Client: The target is the NIF system FeS cluster assembly NifU N-terminal domain-containing protein from Chloroflexota.

Target sequence: MDRQTRIDFILDHYENPRHYGALPDATVTQQGVNPGCGDRVTIYLRVDGDERITAITFEGEGCTISQAGASIVAEMFTGKTLADVEGASAEFILEMFGREIAATRLKCATLGLNATKEAVSRLRITDC

Starting nanobody: EVQLVESGGGVVQPGGSLRLSCAASGFSVVLSDMYWYRQAAGIERELIASINIFGRIDYVDSVKGRFTISRDNSENTMYLQMNSLRAEDTGLYYCTAKRYGIEGKRTGIENYWGQGTLVTVSS

Modelled complex:
């Protein structure tokens, strides 16, 4: 992905966030915050009996990178499994944002992913 | 601008091995769901192996244990290592990709297909 396409991709996710809004029938809701910068994201997951994510939505406020990151997560994990979330590294987000943003804005870029992973972790604990 | 080029096909004896390559340009293999299909004469194209954006790998039962899918970010290439080849593996092998999030469209199939690489298993 060249530099201009990456910039356009990030701005599109920021300006047109995917799956934005609360999910009334969420199986789990999890907020993530970055303590130093005031970014926040709330992740809503609906999960079926086969551990598949049938819907993932988010709300939040913060910098371009944190909100675009949450939008990317909402789009990418729809239809995936809880195991996919648990096994996912930040690598795909870092590849999408590029190395310079990854080096300087890692907490922002990964806020949505980390909130989603925490949501799945809470589901696993409750099932025990 | 998006291209997939398969290579590595050829003629091999039963029990032999081949490694197929799917070189991508215009997008990143690690930011895509990637798939291998094959098509034997007179049969519909069949999905045989996949690796999703998060690294989850699936195989059809007929190739499980004999074929291994992988990808290499530095080469932007997906591979299919085929071992213990049988006559029934003969066919035209295709790779395809599903890309996410670039065009604002739903993430339904925007399949990019190569031209295929022929694998022939015969004595």
């Amino acid at each position: 992905m060249d530099r201009q396409t990456r910039i356009d991709f990030i701005l599109d996710h920021y300006e047109n966030p995917r799956h934005y809004g609360a999910l009334p029938d969420a199986t789990v809701t999890q907020q993530g915050v970055n303590p130093g910068c005031g970014d926040r994201v709330t992740i809503y997951l609906r999960v079926d009996g086969d551990e598949r994510i049938t819907a993932i939505t988010f709300e939040g406020e913060g910098c371009t990178i944190s909100q675009a990151g949450a939008s990317i997560v909402a789009e990418m994990f729809t239809g995936k499994t809880l195991a996919d979330v648990e096994g996912a590294s930040a690598e795909f987000i870092l590849e999408m944002f590029g190395r310079e943003i990854a080096a300087t804005r890692l907490k922002c870029a990964t806020l949505g992913l980390n909130a989603t992973k925490e949501a799945v972790s809470r589901l696993r604990i409750t099932d025990c | 601008e998006v291209q997939l080029v398969e290579s590595g096909g050829g003629v091999v004896q039963p029990g032999g091995s081949l490694r197929l390559s799917c070189a991508a340009s215009g997008f990143s293999v690690v930011l895509s769901d990637m798939y291998w299909y094959r098509q034997a004469a007179g049969i519909e194209r069949e999905l045989i192996a996949s690796i999703n954006i998060f690294g989850r790998i699936d195989y059809v039962d007929s190739v499980k244990g004999r074929f291994t899918i992988s990808r290499d970010n530095s080469e932007n290439t997906m591979y299919l290592q085929m071992n213990s080849l049988r006559a029934e593996d003969t066919g035209l092998y295709y790779c395809t990709a599903k890309r996410y999030g670039i065009e604002g469209k739903r993430t339904g199939i925007e399949n990019y297909w190569g031209q295929g690489t022929l694998v022939t298993v015969s004595s």

Consultant: All structures and binding effects here are computed predictions that experiments would have to confirm.

Client: Can you tell me whether the binder mutations Asn52Asp and Tyr100Leu damage the interface?

Consultant: Yes, predicted binding suffers. Asn52 in CDR2 hydrogen-bonds to target Asp84, while Tyr100 in CDR3 rests on target Met76 and hydrogen-bonds to Lys80. The variant cannot be placed reliably. Two aspartates might repel, but either mutation could be responsible.

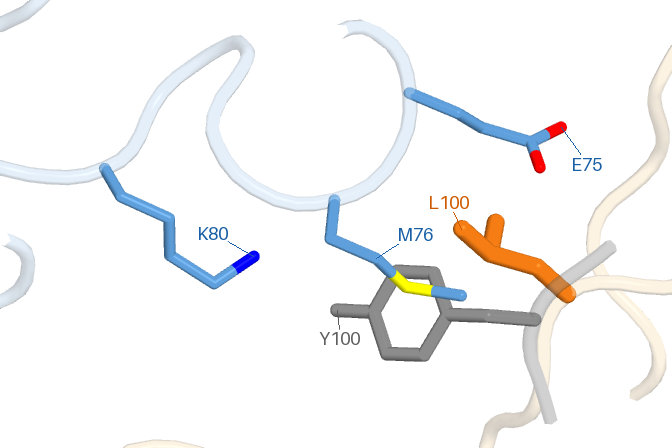
Tyr100Leu overlaid on the earlier pose near target Glu75, Met76 and Lys80, with the old side chain gray, the new orange and target residues blue. These views use one predicted model apiece and draw its polar contacts as dashes; a bond that most other predictions lack is treated as absent in the text.

Client: Should Tyr100Ile with Arg106Asp be avoided?

Consultant: Yes, modelled binding drops below the start. The binder gives up the tyrosine that meets target Met76 and Lys80, and reverses a charge that had no stable partner. With no trustworthy pose, the new contacts are unknown.

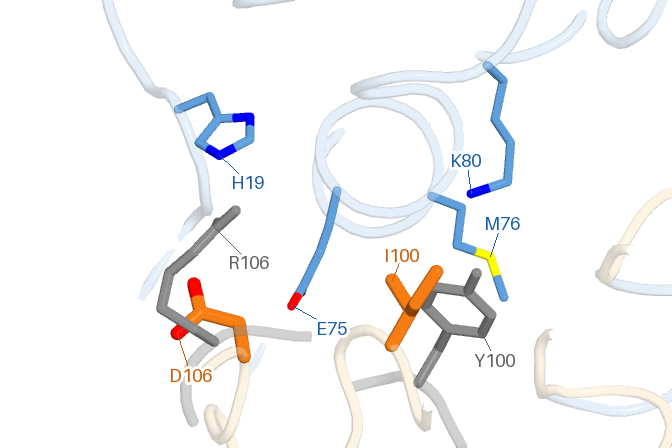
Tyr100Ile and Arg106Asp with target His19, Glu75, Met76 and Lys80.

Client: Tell me whether the Phe54Pro, Gly101Ile variant gains or loses affinity.

Consultant: It loses predicted affinity. Binder Phe54 nestles among target Met76, Phe77, Lys80, Asp84, Ala88 and Phe92, whereas Gly101 only grazes target Phe9. The new pose is uncertain, but proline probably cannot fill the ring's largely hydrophobic site.

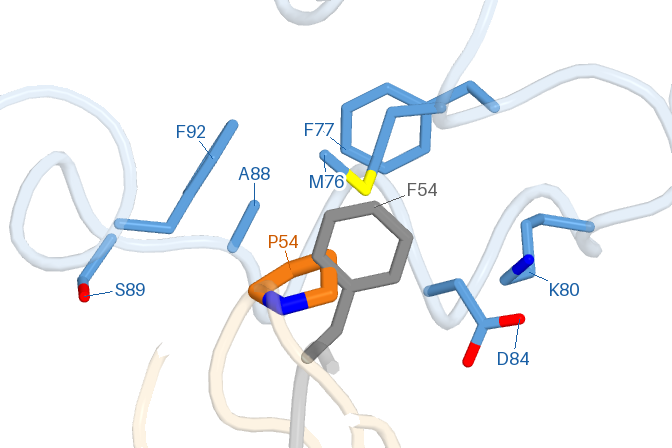
Phe54Pro with target Met76, Phe77, Ala88 and Phe92.

Client: True or false: Gly101Arg strengthens binding.

Consultant: True, computed binding improves, making this the best design so far. The arginine finds no lasting partner, so the effect may be indirect. Elsewhere, binder Phe54 gains a backbone-to-backbone hydrogen bond with target Ser89 and binder Arg56 bonds to target Thr81, while Tyr100 loses its bond to target Lys80.

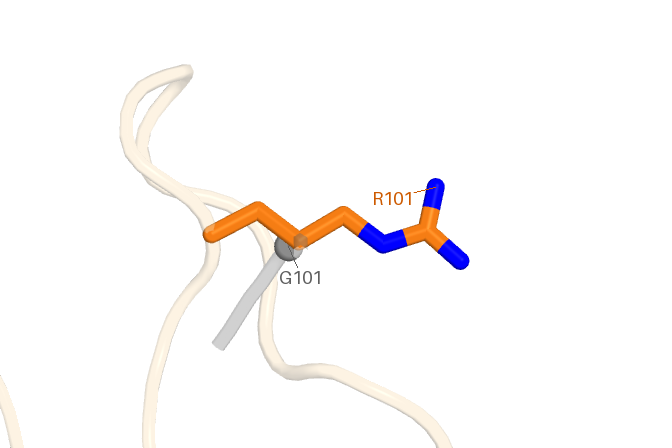
Gly101Arg, with the old binder overlaid on the new pose and no target residue close enough to draw.

Client: Does adding Lys105Gly and Thr107Ile make it hold on more tightly?

Consultant: Seemingly yes, by a large predicted margin, and both are carried forward. Neither old residue engages the target steadily. Now the Gly105 backbone hydrogen-bonds to target Arg18, and Ile107 lies against target Phe9 and Met76. Binder Asn73 also switches its hydrogen bond from target Glu95 to Glu91. Glycine may let CDR3 bend while isoleucine covers a greasy patch, though this step cannot separate their contributions.

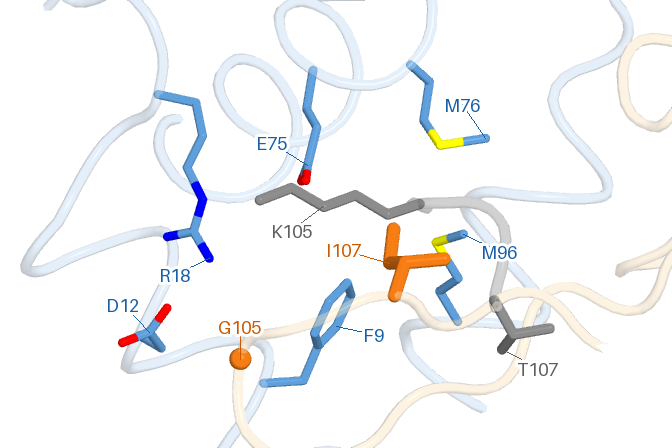
Lys105Gly and Thr107Ile, with the old binder overlaid on the new pose, near target Phe9, Arg18 and Met76.

Client: Would Phe54Thr with Arg56Met damage the interface?

Consultant: Yes, binding is expected to suffer badly. Thr54 keeps the backbone bond and still touches target Phe77 and Ala88, but loses Met76, Lys80, Asp84 and Phe92. Met56 lies against target Ala83 and Asp84 as arginine did, without the Asp84 salt bridge or Thr81 hydrogen bond. Lost burial and lost charge pairing may both matter.

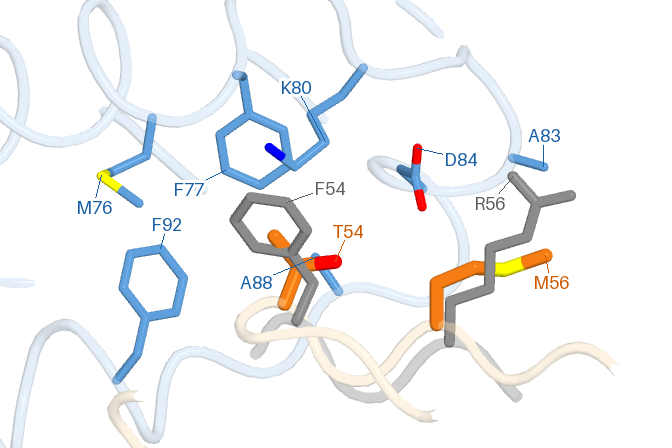
Phe54Thr and Arg56Met with target Phe77, Ala83, Asp84, Ala88 and Phe92.

Client: Should I avoid Phe54Thr paired with Ser28Lys?

Consultant: Yes, predicted binding drops sharply, and no dependable pose emerges. Binder Ser28 only brushes target Glu95, and Arg56 is retained this time, so the missing Phe54 ring is the likelier cause, although it is not isolated.

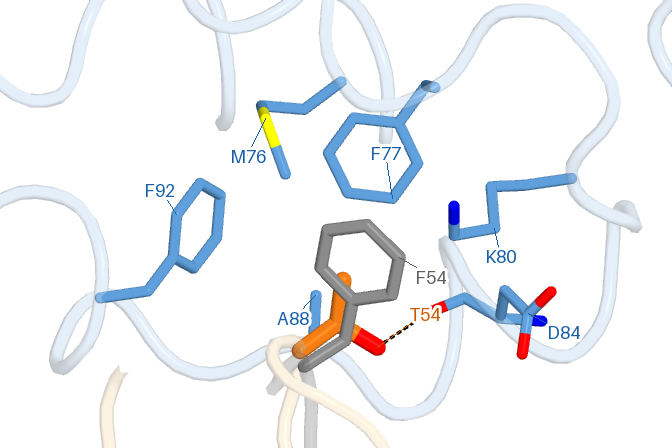
Phe54Thr with target Met76, Phe77, Ala88 and Phe92.

Client: Does the Ser32Ala, Gly108Val variant gain or lose affinity?

Consultant: It gains affinity in the model and becomes the best design so far. Neither position, in CDR1 and CDR3 respectively, contacts the target consistently before or after. Binder Ser28 settles against target Glu95, and Asn73 loses its bond to target Glu91. These contacts do not clearly explain the gain.

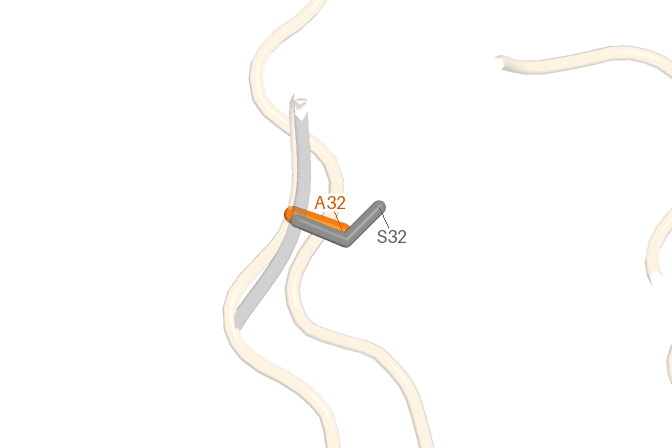
Ser32Ala, with no target residue near enough to show.

Client: True or false: Tyr100Leu with Gly105Tyr strengthens binding.

Consultant: False; predicted binding gets weaker. Leu100 keeps target Met76 and adds Met96, while Tyr105 retains the backbone bond to target Arg18 and adds Asp8 and Asp12. However, binder Arg56 loses its packing against target Ala83 and Asp84, as does binder Ile102 against target Met96. New local contacts may come at the expense of fit elsewhere.

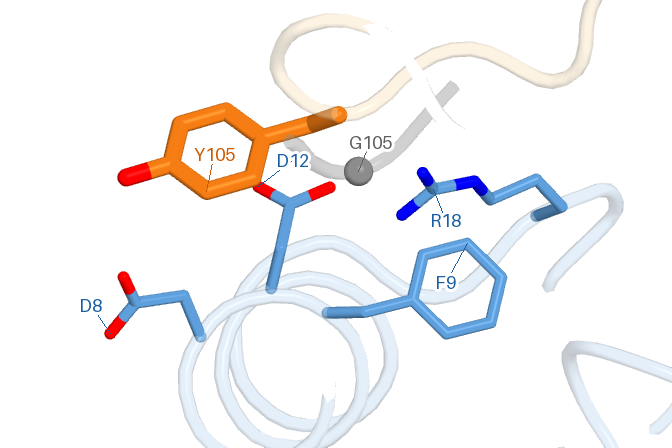
Gly105Tyr with target Asp8, Phe9, Asp12 and Arg18.

Client: Does the Asn52Met variant hold on more tightly?

Consultant: Seemingly not; its modelled grip loosens. The hydrogen bond to target Asp84 disappears, and methionine makes no steady contact in its place. That suggests the carboxylate favors a compact hydrogen-bond donor here.

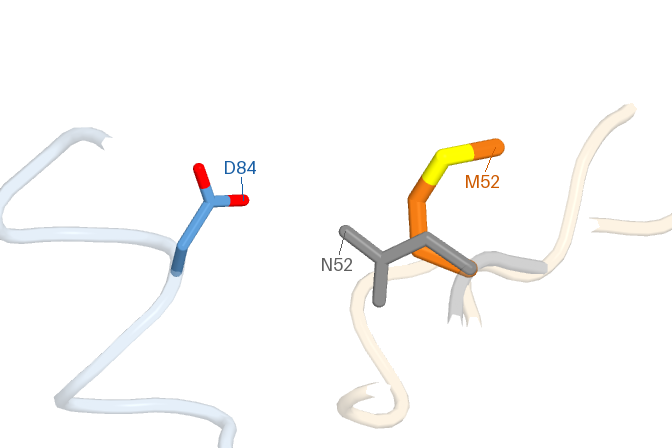
Asn52Met with target Asp84.

Client: Can you tell me whether Val30Ile with Lys98Arg harms the interface?

Consultant: No, predicted binding holds about level, so the best design so far stays unchanged. Ile30 touches target Glu91 and Glu95 just as valine does, and neither residue at binder position 98 has a regular target partner. Both mutations preserve the side chain's character.

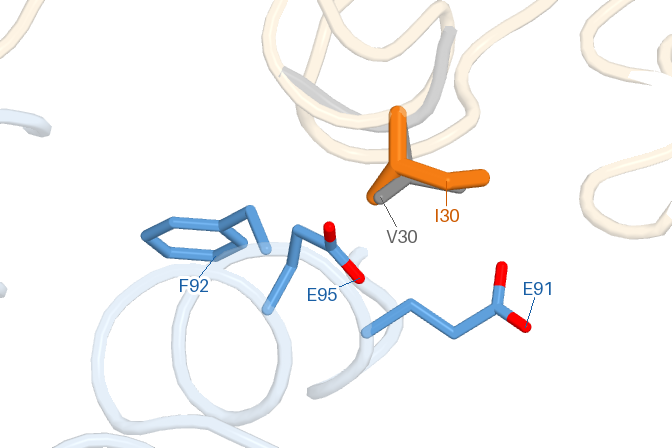
Val30Ile with target Glu91, Phe92 and Glu95.

Client: Should Ile107Leu be avoided?

Consultant: Yes, computed binding drops. Leucine keeps target Phe9 and Met76 and even reaches Met96, so the contacts do not account for the loss. Isoleucine's branching close to the backbone may suit the loop or patch better.

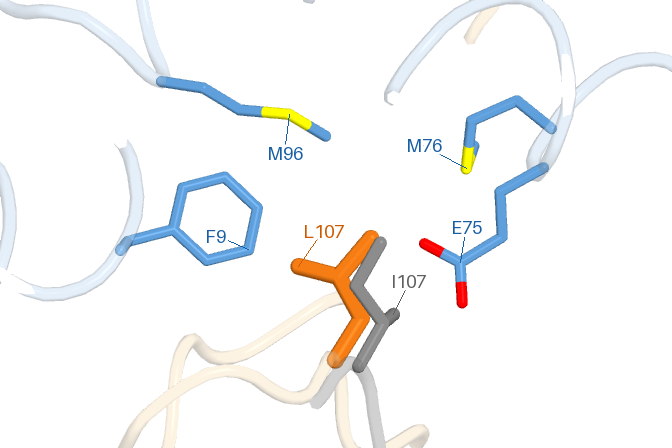
Ile107Leu with target Phe9, Glu75, Met76 and Met96.

Client: Tell me whether Val30Asn with Gly105Arg gains or loses affinity.

Consultant: It is predicted to lose affinity. Asn30 keeps target Glu91 but lets go of Glu95. Arg105 preserves the bond to target Arg18 and adds a salt bridge with Asp12, while binder Ile107 reaches target Met96. Reduced packing at position 30, or the loss of glycine's flexibility, might outweigh those additions.

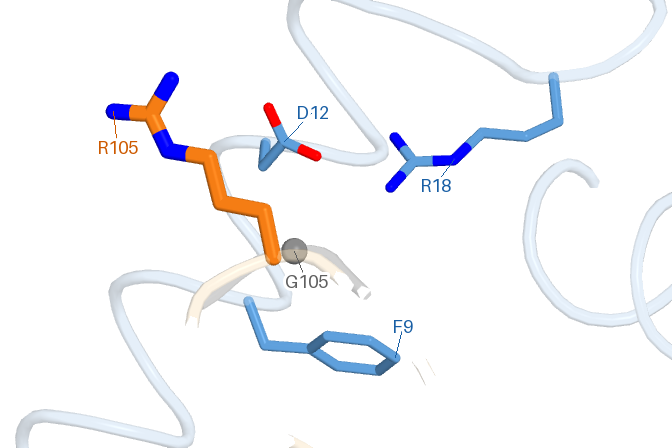
Gly105Arg with target Phe9, Asp12 and Arg18.

Client: True or false: Val30Pro with Ile53Val strengthens binding.

Consultant: False; modelled binding weakens. Pro30 retains both target glutamates, but Val53 only skims target Met76 and Phe92, where isoleucine sits snugly. Binder Ser28 trades packing for a hydrogen bond with target Glu95, and Ile107 adds target Met96. The shorter side chain may leave a gap, though proline could also strain CDR1.

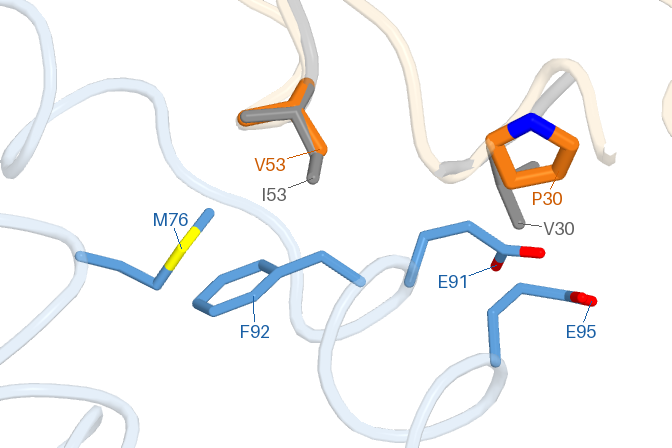
Val30Pro and Ile53Val with target Met76, Glu91, Phe92 and Glu95.

Client: Does the Tyr100Val variant grip more tightly?

Consultant: Seemingly not; its predicted grip loosens greatly. Valine loses target Met76 and scarcely reaches Met96. Binder Arg56 also stops packing against target Asp84, and binder Ile102 against target Met96. The tyrosine ring plausibly both covers Met76 and supports the wider interface.

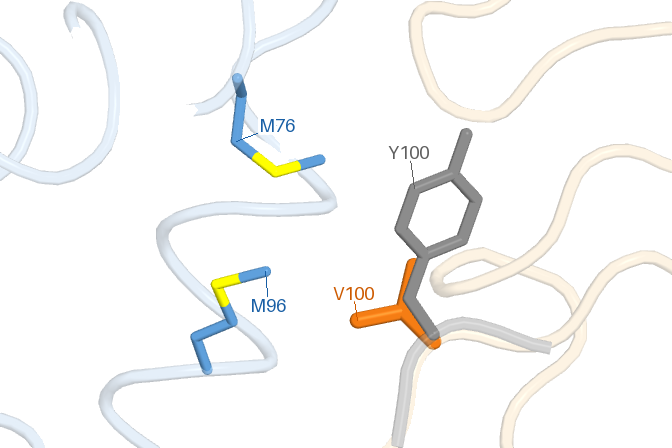
Tyr100Val with target Met76 and Met96.

Client: Would Leu31Asn damage the interface?

Consultant: Yes, computed binding suffers severely. Leu31 in CDR1 presses against target Phe92, Glu95 and Met96, while the variant has no reliable placement. A polar amide is probably a poor match for that mostly nonpolar surface.

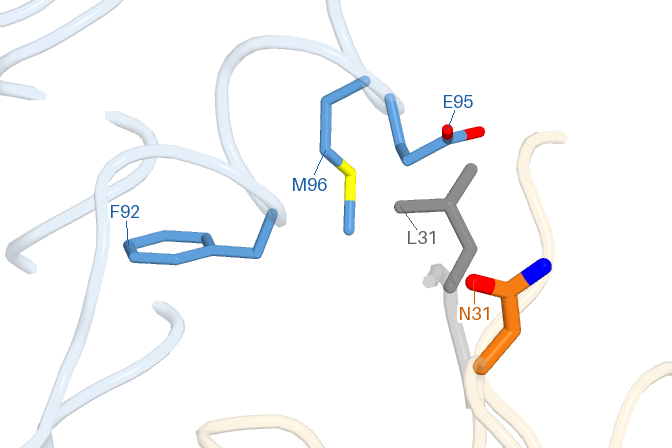
Leu31Asn with target Phe92, Glu95 and Met96.

Client: Which design comes out best overall?

Consultant: The one carrying Ser32Ala, Gly101Arg, Lys105Gly, Thr107Ile and Gly108Val. It is predicted to bind far better than the start, with a confidently modelled interface.

Its sequence: EVQLVESGGGVVQPGGSLRLSCAASGFSVVLADMYWYRQAAGIERELIASINIFGRIDYVDSVKGRFTISRDNSENTMYLQMNSLRAEDTGLYYCTAKRYRIEGGRIVIENYWGQGTLVTVSS

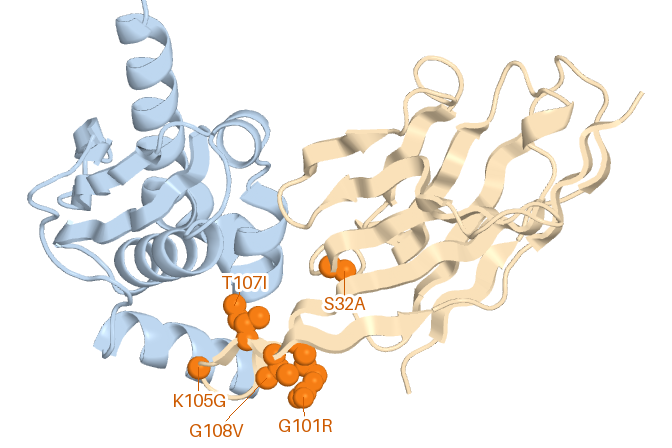
The whole final complex, with the target pale blue, the binder pale orange and side chains that differ from the start as orange spheres.

Client: What does this target want from a binder?

Consultant: The predictions favor well-fitted hydrophobic cover for its helices, around target Phe9, Met76, Phe77, Phe92 and Met96. On the binder, that means aromatic rings at 54 and 100, leucine at 31, and isoleucines at 53, 102 and 107. Polar contacts complete the interface: binder Asn52 and Arg56 pair with target Asp84, and the Gly105 backbone with target Arg18. Binder Arg101 and the Ala32, Val108 pair are favored without steady contacts, and position 30 appears to accept valine or isoleucine.

The predictions argue against binder asparagine at 31, methionine at 52, valine at 100 and leucine at 107. From paired mutations only, they also discourage smaller residues at 53 or 54 and bulky ones at 105. Above all, they favor preserving the hydrophobic fit over simply adding contacts.